Client: The target is TusB, a subunit of a sulfurtransferase complex from an unclassified gammaproteobacterium.

Target sequence: MILHTFNKPKALVENLQFVLPDDTILLIEDGVYTLLDENLRKGDYDLFALEIDLKSRGIKIAQHDVSITYGKFVSLCAEADHISNWF

Starting minibinder: SIEEEEKKLSKIKGMIDTLEHMVKEPVDVVEEKAELAKHILKFIEELAEGIASPEKVEEVLKLVKEDPEKAVEALKEYFAKAEKIVERRRKAQ

Here is the predicted structure of the unmutated complex.
Amino acid sequence: MILHTFNKPKALVENLQFVLPDDTILLIEDGVYTLLDENLRKGDYDLFALEIDLKSRGIKIAQHDVSITYGKFVSLCAEADHISNWF
Amino acid sequence: SIEEEEKKLSKIKGMIDTLEHMVKEPVDVVEEKAELAKHILKFIEELAEGIASPEKVEEVLKLVKEDPEKAVEALKEYFAKAEKIVERRRKAQ
């Protein structure tokens, strides 16, 4: 399992093709705005966003299990086979 | 194996890169940064024994709180030492 982080919409748009089934996407910073795209939420990967970045941008989501803490972020890093940060 | 070592090297590098990004954030998540640093040091020690001694782990964890950019630099130094040890093992085989 590869953990992919995206800190802005452009990083995601340009690099989504590298996310494989069963990989994990974590949206951070301005990357959380991409949650507004319904197609992103329908992919075969796990999808998360940092709670603090959602709250600071006023983004409300229906799926509460998408929102994670920094503590869960650290756990994902420790569990992943590889970490790809798309800045 | 060589493949397992390369996977560990790549993972540690990714974790250090992640922590380096976290220290730039204006958010106060000191405990989470420290926990990530602990994982990095654990994987470094598993890769090359004797680099991340308990005393050095404590020093890095203090740096995460006091000067997190210096903590990242220390982790990079320990990682570089581990890389050299792995390279020497491969040449000896």
């Amino acid at each position: 399992m590869i953990l992919h982080t995206f800190n802005k919409p452009k990083a995601l748009v340009e690099n989504l093709q590298f996310v494989l089934p069963d990989d994990t996407i974590l949206l951070i910073e301005d990357g959380v705005y991409t949650l507004l795209d319904e197609n992103l939420r329908k992919g075969d990967y796990d999808l998360f966003a940092l709670e603090i970045d959602l709250k600071s941008r006023g983004i409300k989501i229906a799926q509460h299990d998408v929102s994670i803490t920094y503590g869960k972020f650290v756990s994902l890093c420790a569990e992943a086979d590889h970490i790809s940060n798309w800045f | 194996s060589i493949e397992e070592e390369e996977k560990k090297l790549s993972k540690i590098k990714g974790m250090i890169d992640t922590l380096e990004h976290m220290v730039k954030e204006p958010v106060d998540v000191v405990e989470e940064k420290a926990e990530l640093a602990k994982h990095i040091l654990k994987f470094i020690e598993e890769l090359a024994e004797g680099i991340a001694s308990p005393e050095k782990v404590e020093e890095v964890l203090k740096l995460v709180k006091e000067d997190p950019e210096k903590a990242v630099e220390a982790l990079k130094e320990y990682f570089a030492k581990a890389e050299k040890i792995v390279e020497r093992r491969r040449k000896a085989q």

Where is the site?

Consultant: It spans the target's helical Tyr70, Phe73, Val74, Cys77 and Ala78, strand residues Ile83 and Asn85, and loop residue Phe87, with acidic Glu29 and Asp53 nearby. The binder meets it with its first two helices and the connecting loop. All structures here are modelled, so every binding effect is a prediction, not a measurement.

Client: The first candidate makes L36Y and F43W in the binder's second helix. Leu36 packs against target Val74, and Phe43 grazes Ala78. Does binding survive intact?

Consultant: No, predicted binding weakens greatly. Tyr36 reaches target Tyr70 and Phe73, and Trp43 meets Cys77 and Ala78, but binder Met15 loses target Ile83. The larger rings probably displace the first helix.

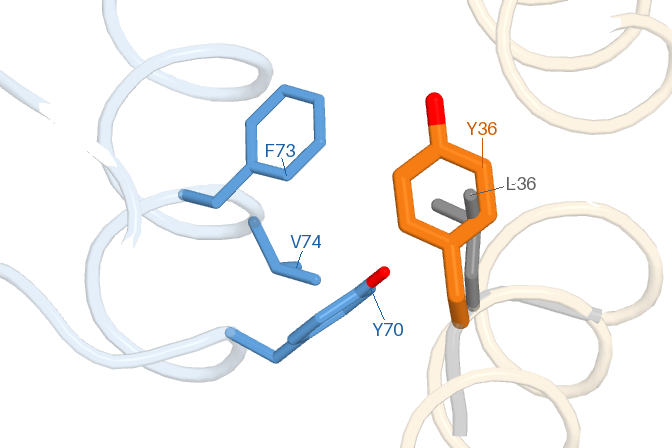
L36Y near target Tyr70, Phe73 and Val74, the old binder overlaid on the new pose, with old side chain gray, new orange and target blue. Only one of the repeated predictions is pictured each time, with dashes for its possible hydrogen bonds; some don't hold up in repeat predictions, and the text doesn't count them.

Client: Take K11D, H21I and E35N. Lys11 hydrogen-bonds to the target backbone at Ala78 and Ala80, His21 bonds to Glu29 and touches Phe87, and Glu35 rests on Val74. Does this favour binding or disfavour it?

Consultant: It strongly disfavours predicted binding, and no reliable pose emerges. Aspartate cannot donate lysine's hydrogen bonds, nor isoleucine histidine's, so either loss could contribute.

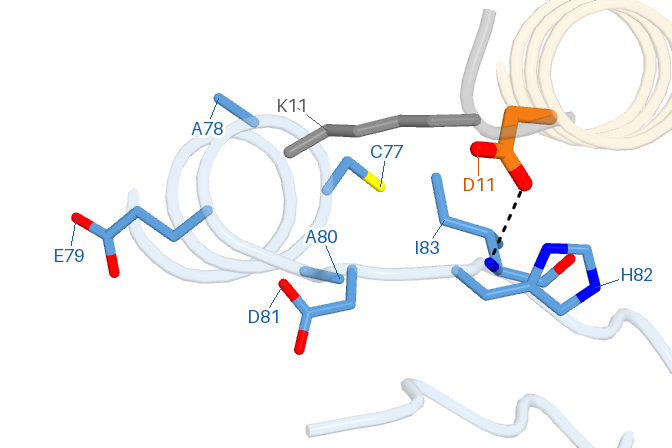
K11D beside target residues Cys77 through Ile83.

Client: Met15 touches target Ile83, Glu32 lies against Tyr70, and Leu36 against Val74. Would a variant with M15L, E32Q and L36K outcompete the starting design?

Consultant: No, it is expected to lose badly, with no dependable placement on the target. A charge at the hydrophobic position 36 is one possible cause.

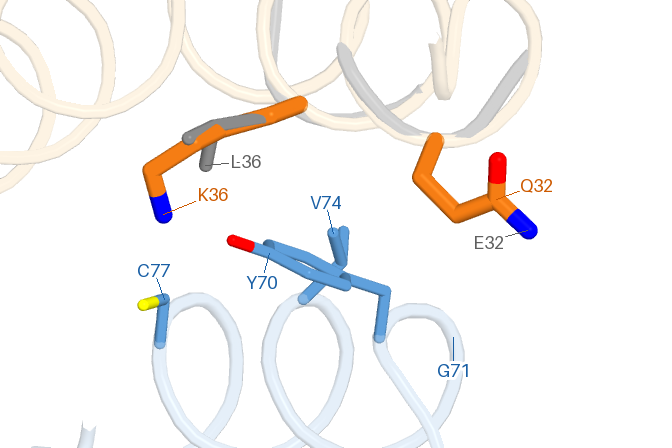
E32Q and L36K overlaid on the earlier pose, near target Tyr70, Val74 and Cys77.

Client: Met15 touches target Ile83, the loop's Glu25 sits near the like-charged Glu29, and His39 packs against Ala78. Would switching to M15F, E25R and H39N improve our hit?

Consultant: Yes, a predicted improvement, and this becomes the best design so far. Arg25 forms salt bridges with target Glu29 and Asp53 and a hydrogen bond with Tyr70. Phe15 adds Cys77 to its Ile83 contact, while Asn39 only brushes Val74 and Ala78. Turning repulsion into attraction is a likely reason, though the substitutions share the credit.

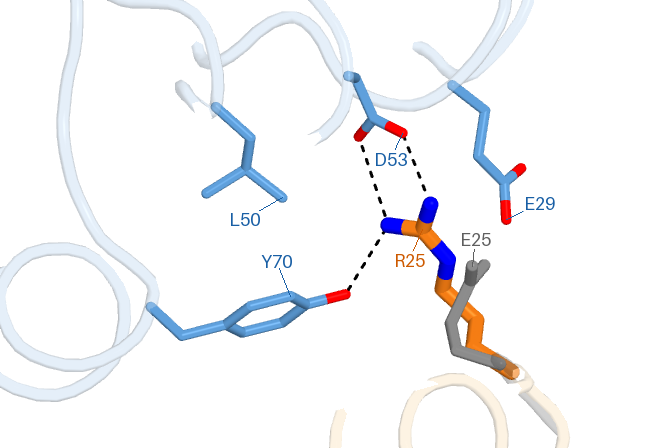
E25R among target Glu29, Leu50, Asp53 and Tyr70.

Client: Determine whether binding rises after H21W, K65E and K81E. His21 contacts target Glu29 and Phe87; neither lysine has a lasting target contact.

Consultant: No, predicted binding stays about flat, so we keep the previous design. Trp21 retains the Glu29 hydrogen bond and spreads across target Ile28, Tyr70, Phe73 and Phe87. Binder Arg25 stops packing against Glu29, which may offset that gain.

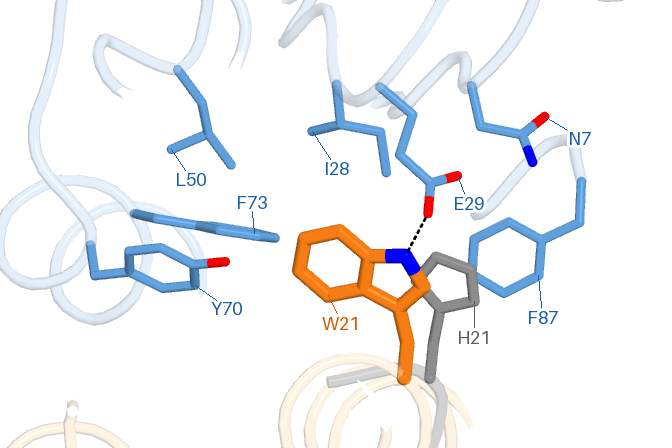
H21W among target Ile28, Glu29, Tyr70, Phe73 and Phe87.

Client: Arg25 pairs with the target's acids, Glu32 touches Tyr70 and Val74, and Leu36 touches Val74 and Cys77. Does binding survive R25V, E32D and L36R intact?

Consultant: No, modelled binding drops sharply and the pose becomes uncertain. Valine cannot make the salt bridges, and arginine probably suits the hydrophobic patch poorly.

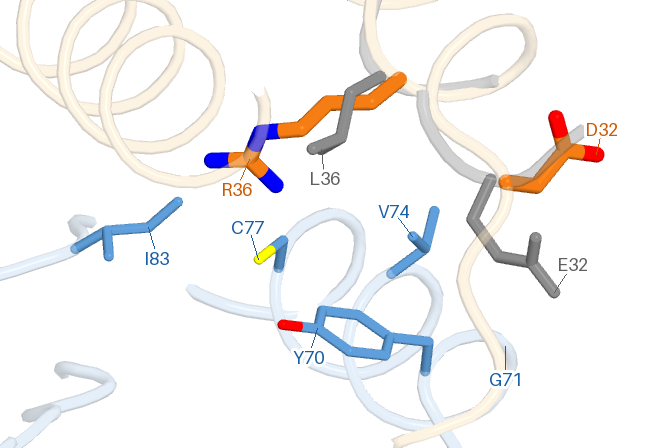
L36R and E32D overlaid on the earlier pose, near target Tyr70, Val74 and Cys77.

Client: In the first helix, Lys11 bonds to the backbone of target Ala80, Gly14 skims Ile83 and Asn85, and Met22 packs against Tyr70 and Phe73. Do K11L, G14F and M22W favour binding or disfavour it?

Consultant: They heavily disfavour it in the prediction, which settles on no clear arrangement. Leucine gives up a hydrogen bond, and the added rings may crowd a close fit.

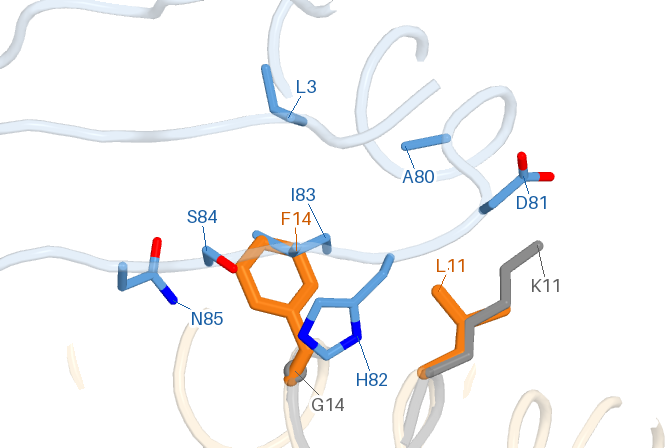
G14F and K11L overlaid on the earlier pose, beside target Ala80 through Asn85.

Client: Lys11 bonds to target Ala80, Phe15 covers Cys77 and Ile83, and Glu32 meets Tyr70 and Val74. Would K11R, F15L and E32F outcompete the best design so far?

Consultant: No, that candidate is predicted to lose. Arg11 bonds to the target backbone at Ala78 and Ala80, Leu15 keeps the same partners, and Phe32 adds Phe73. However, binder Val27 loses Tyr70 and Leu36 loses Val74, perhaps because the ring at 32 pushes its neighbours away.

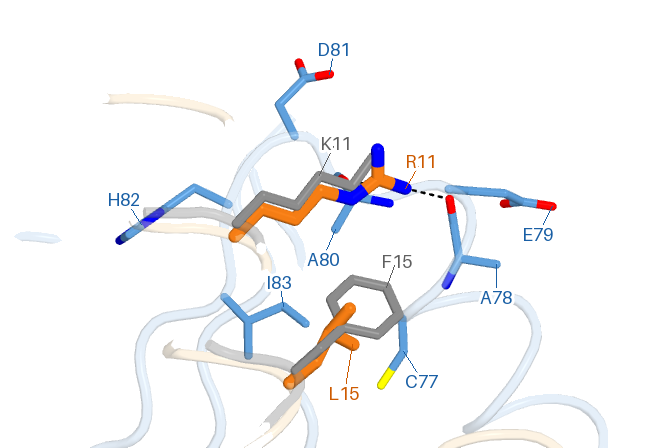
K11R and F15L beside target Cys77 through Ile83.

Client: Val29 in the binder's loop touches target Tyr70, Glu32 touches Tyr70 and Val74, and Glu35 touches Val74. Would adopting V29F, E32K and E35A improve our hit?

Consultant: No, a major predicted setback, without a trustworthy pose. Altering size and charge together may spoil the fit around target Tyr70 and Val74.

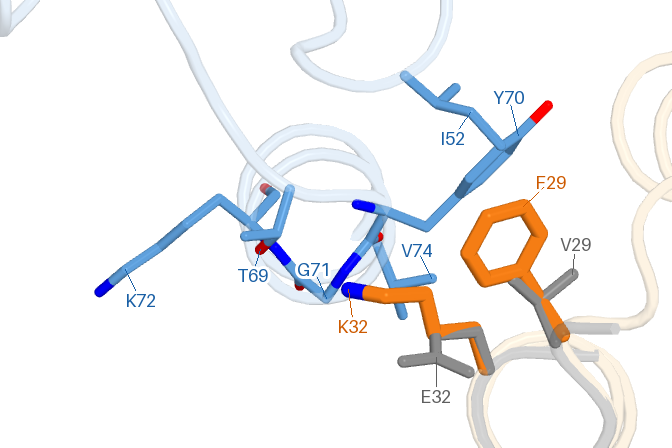
E32K and V29F overlaid on the earlier pose, near target Ile52, Tyr70 and Val74.

Client: Determine whether binding rises after H21W and A34P. His21 meets target Glu29 and Phe87, while Ala34, in the second helix, has no persistent contact.

Consultant: No, computed binding falls steeply. Trp21 makes its earlier contacts, but binder Val27 loses target Tyr70 and Leu36 loses Val74. Since H21W appeared in a neutral candidate, proline is the suspect: it lacks the backbone hydrogen a helix needs.

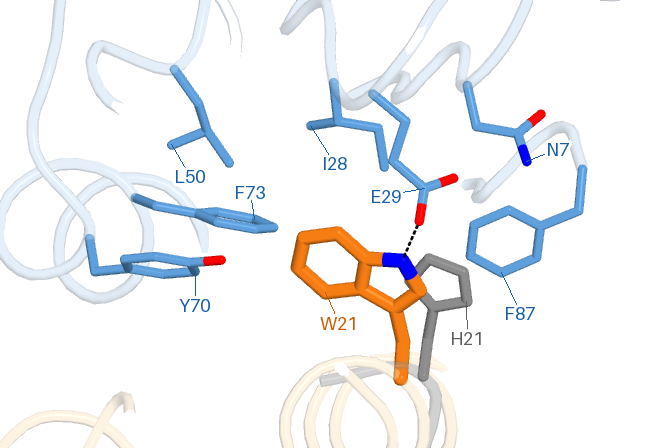
H21W with target Ile28, Glu29, Tyr70, Phe73 and Phe87.

Client: Asp17 hydrogen-bonds to target Asn85, whereas Glu5 and Ala48 make no stable contact. Does binding survive E5L, D17E and A48G intact?

Consultant: Yes, and it is predicted to improve, giving a new best design so far. The longer Glu17 keeps the bond and also packs against target Asn85 and Phe87. That may explain the gain, although Leu5 and Gly48 could act indirectly.

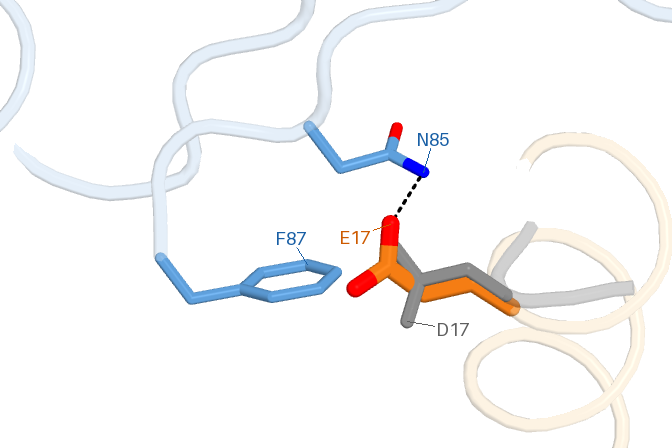
D17E beside target Asn85 and Phe87.

Client: Do H21W and K65E favour binding or disfavour it now? His21 still contacts target Glu29 and Phe87, and Lys65 has no regular partner there.

Consultant: Neither, it seems from the prediction, so they are not kept. Trp21 again covers the target's aromatic residues, and binder Arg25 again loses its packing on Glu29. More contact need not mean a better design.

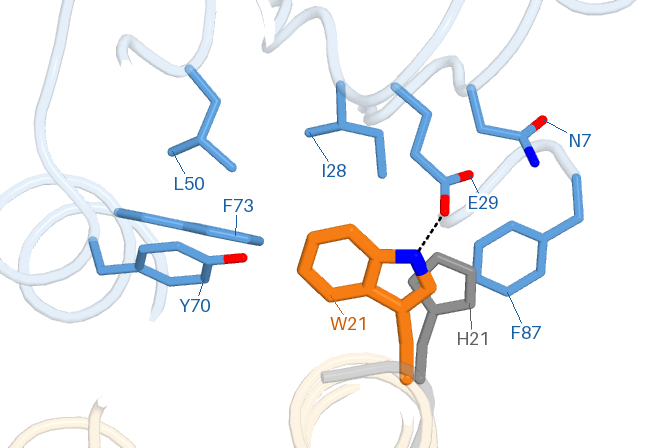
H21W surrounded by target Ile28, Glu29, Tyr70, Phe73 and Phe87.

Client: Thr18 packs against target Phe73 and bonds to Asn85; Ala34 and Lys81 lack steady contacts. Would T18V, A34P and K81E outcompete the best design so far?

Consultant: No, the candidate is expected to lose by a wide margin. Val18 touches target Phe73 and Cys77 but has no hydroxyl for Asn85. Proline may again distort the second helix, so the cost of T18V itself is unclear.

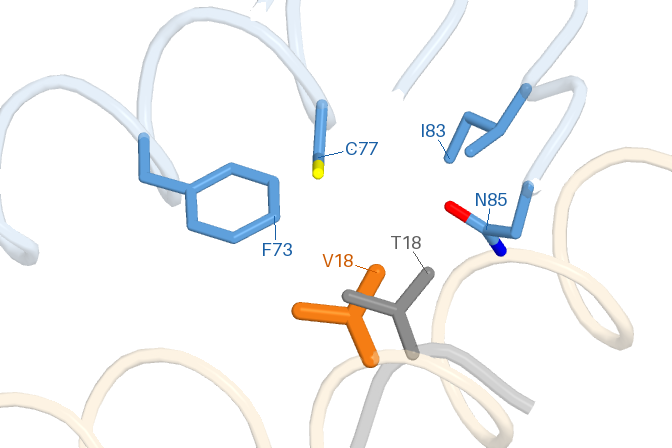
T18V among target Phe73, Cys77, Ile83 and Asn85.

Client: Thr18 bonds to target Asn85, His21 to Glu29, and Arg25 to Glu29, Asp53 and Tyr70. Would moving to T18F, H21M and R25Y improve our hit?

Consultant: No, a severe predicted setback, with no convincing pose. Stripping out so much polar pairing probably leaves the binder poorly anchored.

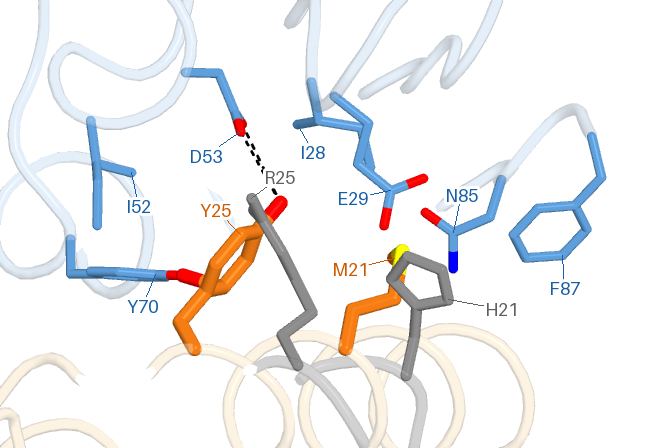
R25Y and H21M near target Glu29, Asp53, Tyr70 and Phe87.

Client: Determine whether binding rises after F15L and E17N. Phe15 packs against target Cys77 and Ile83, and Glu17 bonds to Asn85 and touches Phe87.

Consultant: Yes, predicted binding rises, and this is now the best design so far. Leu15 and Asn17 keep those partners, and binder Lys11 gains a bond to the backbone of target Ala78. Smaller side chains may let the helix settle better. Leu15 also appeared in losing candidates, which suggests the accompanying substitutions were responsible there.

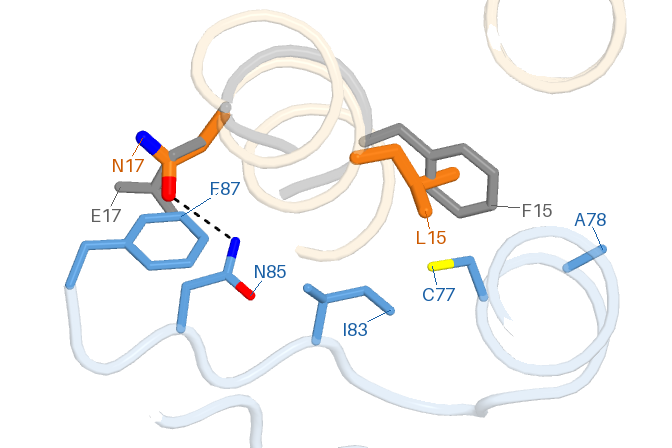
F15L and E17N beside target Cys77, Ile83, Asn85 and Phe87.

Client: Gly14's backbone now bonds to target Asn85, and Leu36 rests on Val74. Does binding survive G14W and L36E intact?

Consultant: No, modelled binding weakens. Trp14 lies across target His82, Ile83 and Asn85 without the backbone bond. Glu36 still touches Val74, but binder Val27 loses Tyr70. Bulk at 14 or charge at 36 could be responsible.

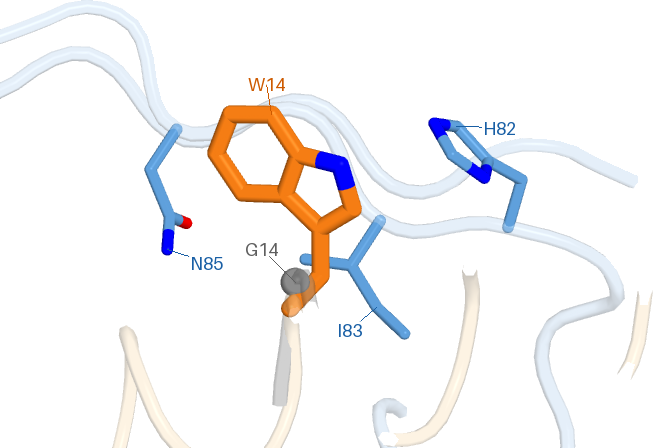
G14W against target His82, Ile83 and Asn85.

Client: Leu36 packs against target Val74, and Lys42 has no consistent contact. Do L36I and K42E favour binding or disfavour it?

Consultant: They disfavour predicted binding. Ile36 hardly reaches Val74, although binder Glu32 picks up that contact. Branching nearer the backbone may fit less well, but the charge reversal at 42 could matter too.

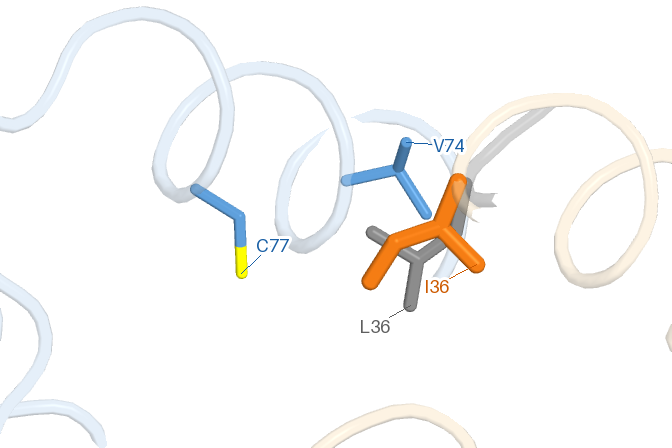
L36I near target Val74 and Cys77.

Client: Leu15 covers target Cys77 and Ile83, Asn17 meets Asn85 and Phe87, and Glu32 touches Tyr70. Would L15K, N17S and E32R outcompete the best design so far?

Consultant: No, they are predicted to lose heavily. Lys15 bonds to the target backbone at Cys77 and Ala78, while binder Lys11 loses its own backbone bonds. Ser17 keeps Asn85 but not Phe87, and Arg32 touches Tyr70 and Gly71. Losing hydrophobic cover at 15 is a plausible cause.

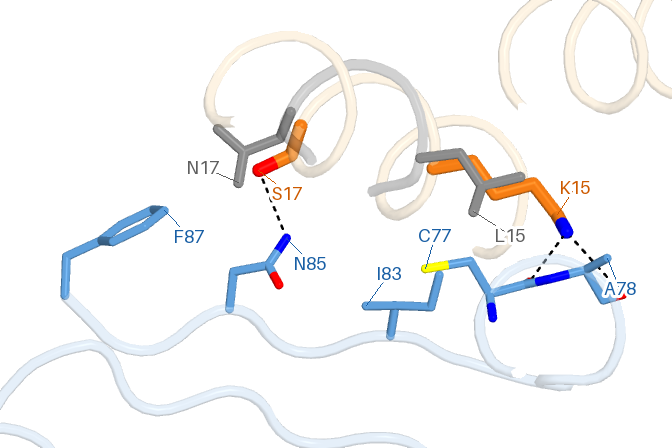
L15K and N17S near target Cys77, Ala78, Ile83, Asn85 and Phe87.

Client: Which design is best overall?

Consultant: The one carrying E5L, M15L, D17N, E25R, H39N and A48G relative to the start. It is predicted to bind far better, with a confidently modelled interface.

Final sequence: SIEELEKKLSKIKGLINTLEHMVKRPVDVVEEKAELAKNILKFIEELGEGIASPEKVEEVLKLVKEDPEKAVEALKEYFAKAEKIVERRRKAQ

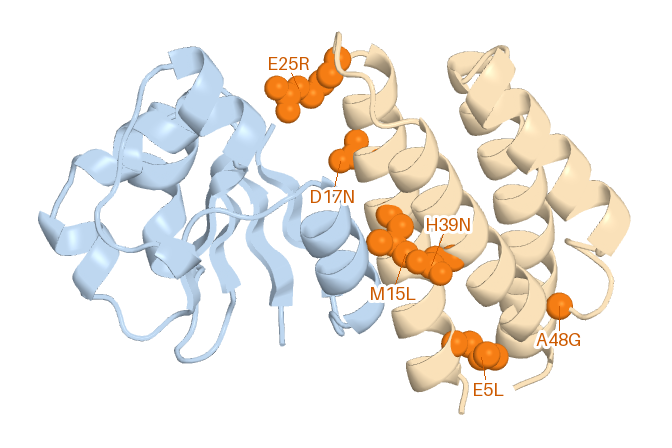
The final complex, with target pale blue, binder pale orange and side chains differing from the start as orange spheres.

Client: What does this target want from a binder?

Consultant: The predictions favour a hydrophobic centre with well-placed polar partners around it. In the binder's first helix, that means Lys11 bonding to the target backbone at Ala78 and Ala80, and a hydrophobic residue such as Leu15 over Cys77 and Ile83. Binder Gly14, Asn17 and Thr18 supply hydrogen bonds to target Asn85. His21 serves target Glu29 and Phe87, with no evident benefit from tryptophan.

In the binder's loop, they favour positively charged Arg25 facing target Glu29 and Asp53. Binder Met22, Val27, Val29 and Glu32 surround target Tyr70, while Glu35 and Leu36 cover Val74.

They disfavour proline in the second helix, large rings at binder position 14, charge at 15 or 36, and loss of the polar partners. Every candidate replacing Glu32 or Leu36 also fares worse. Because substitutions always come in groups, these preferences for single positions remain inferences.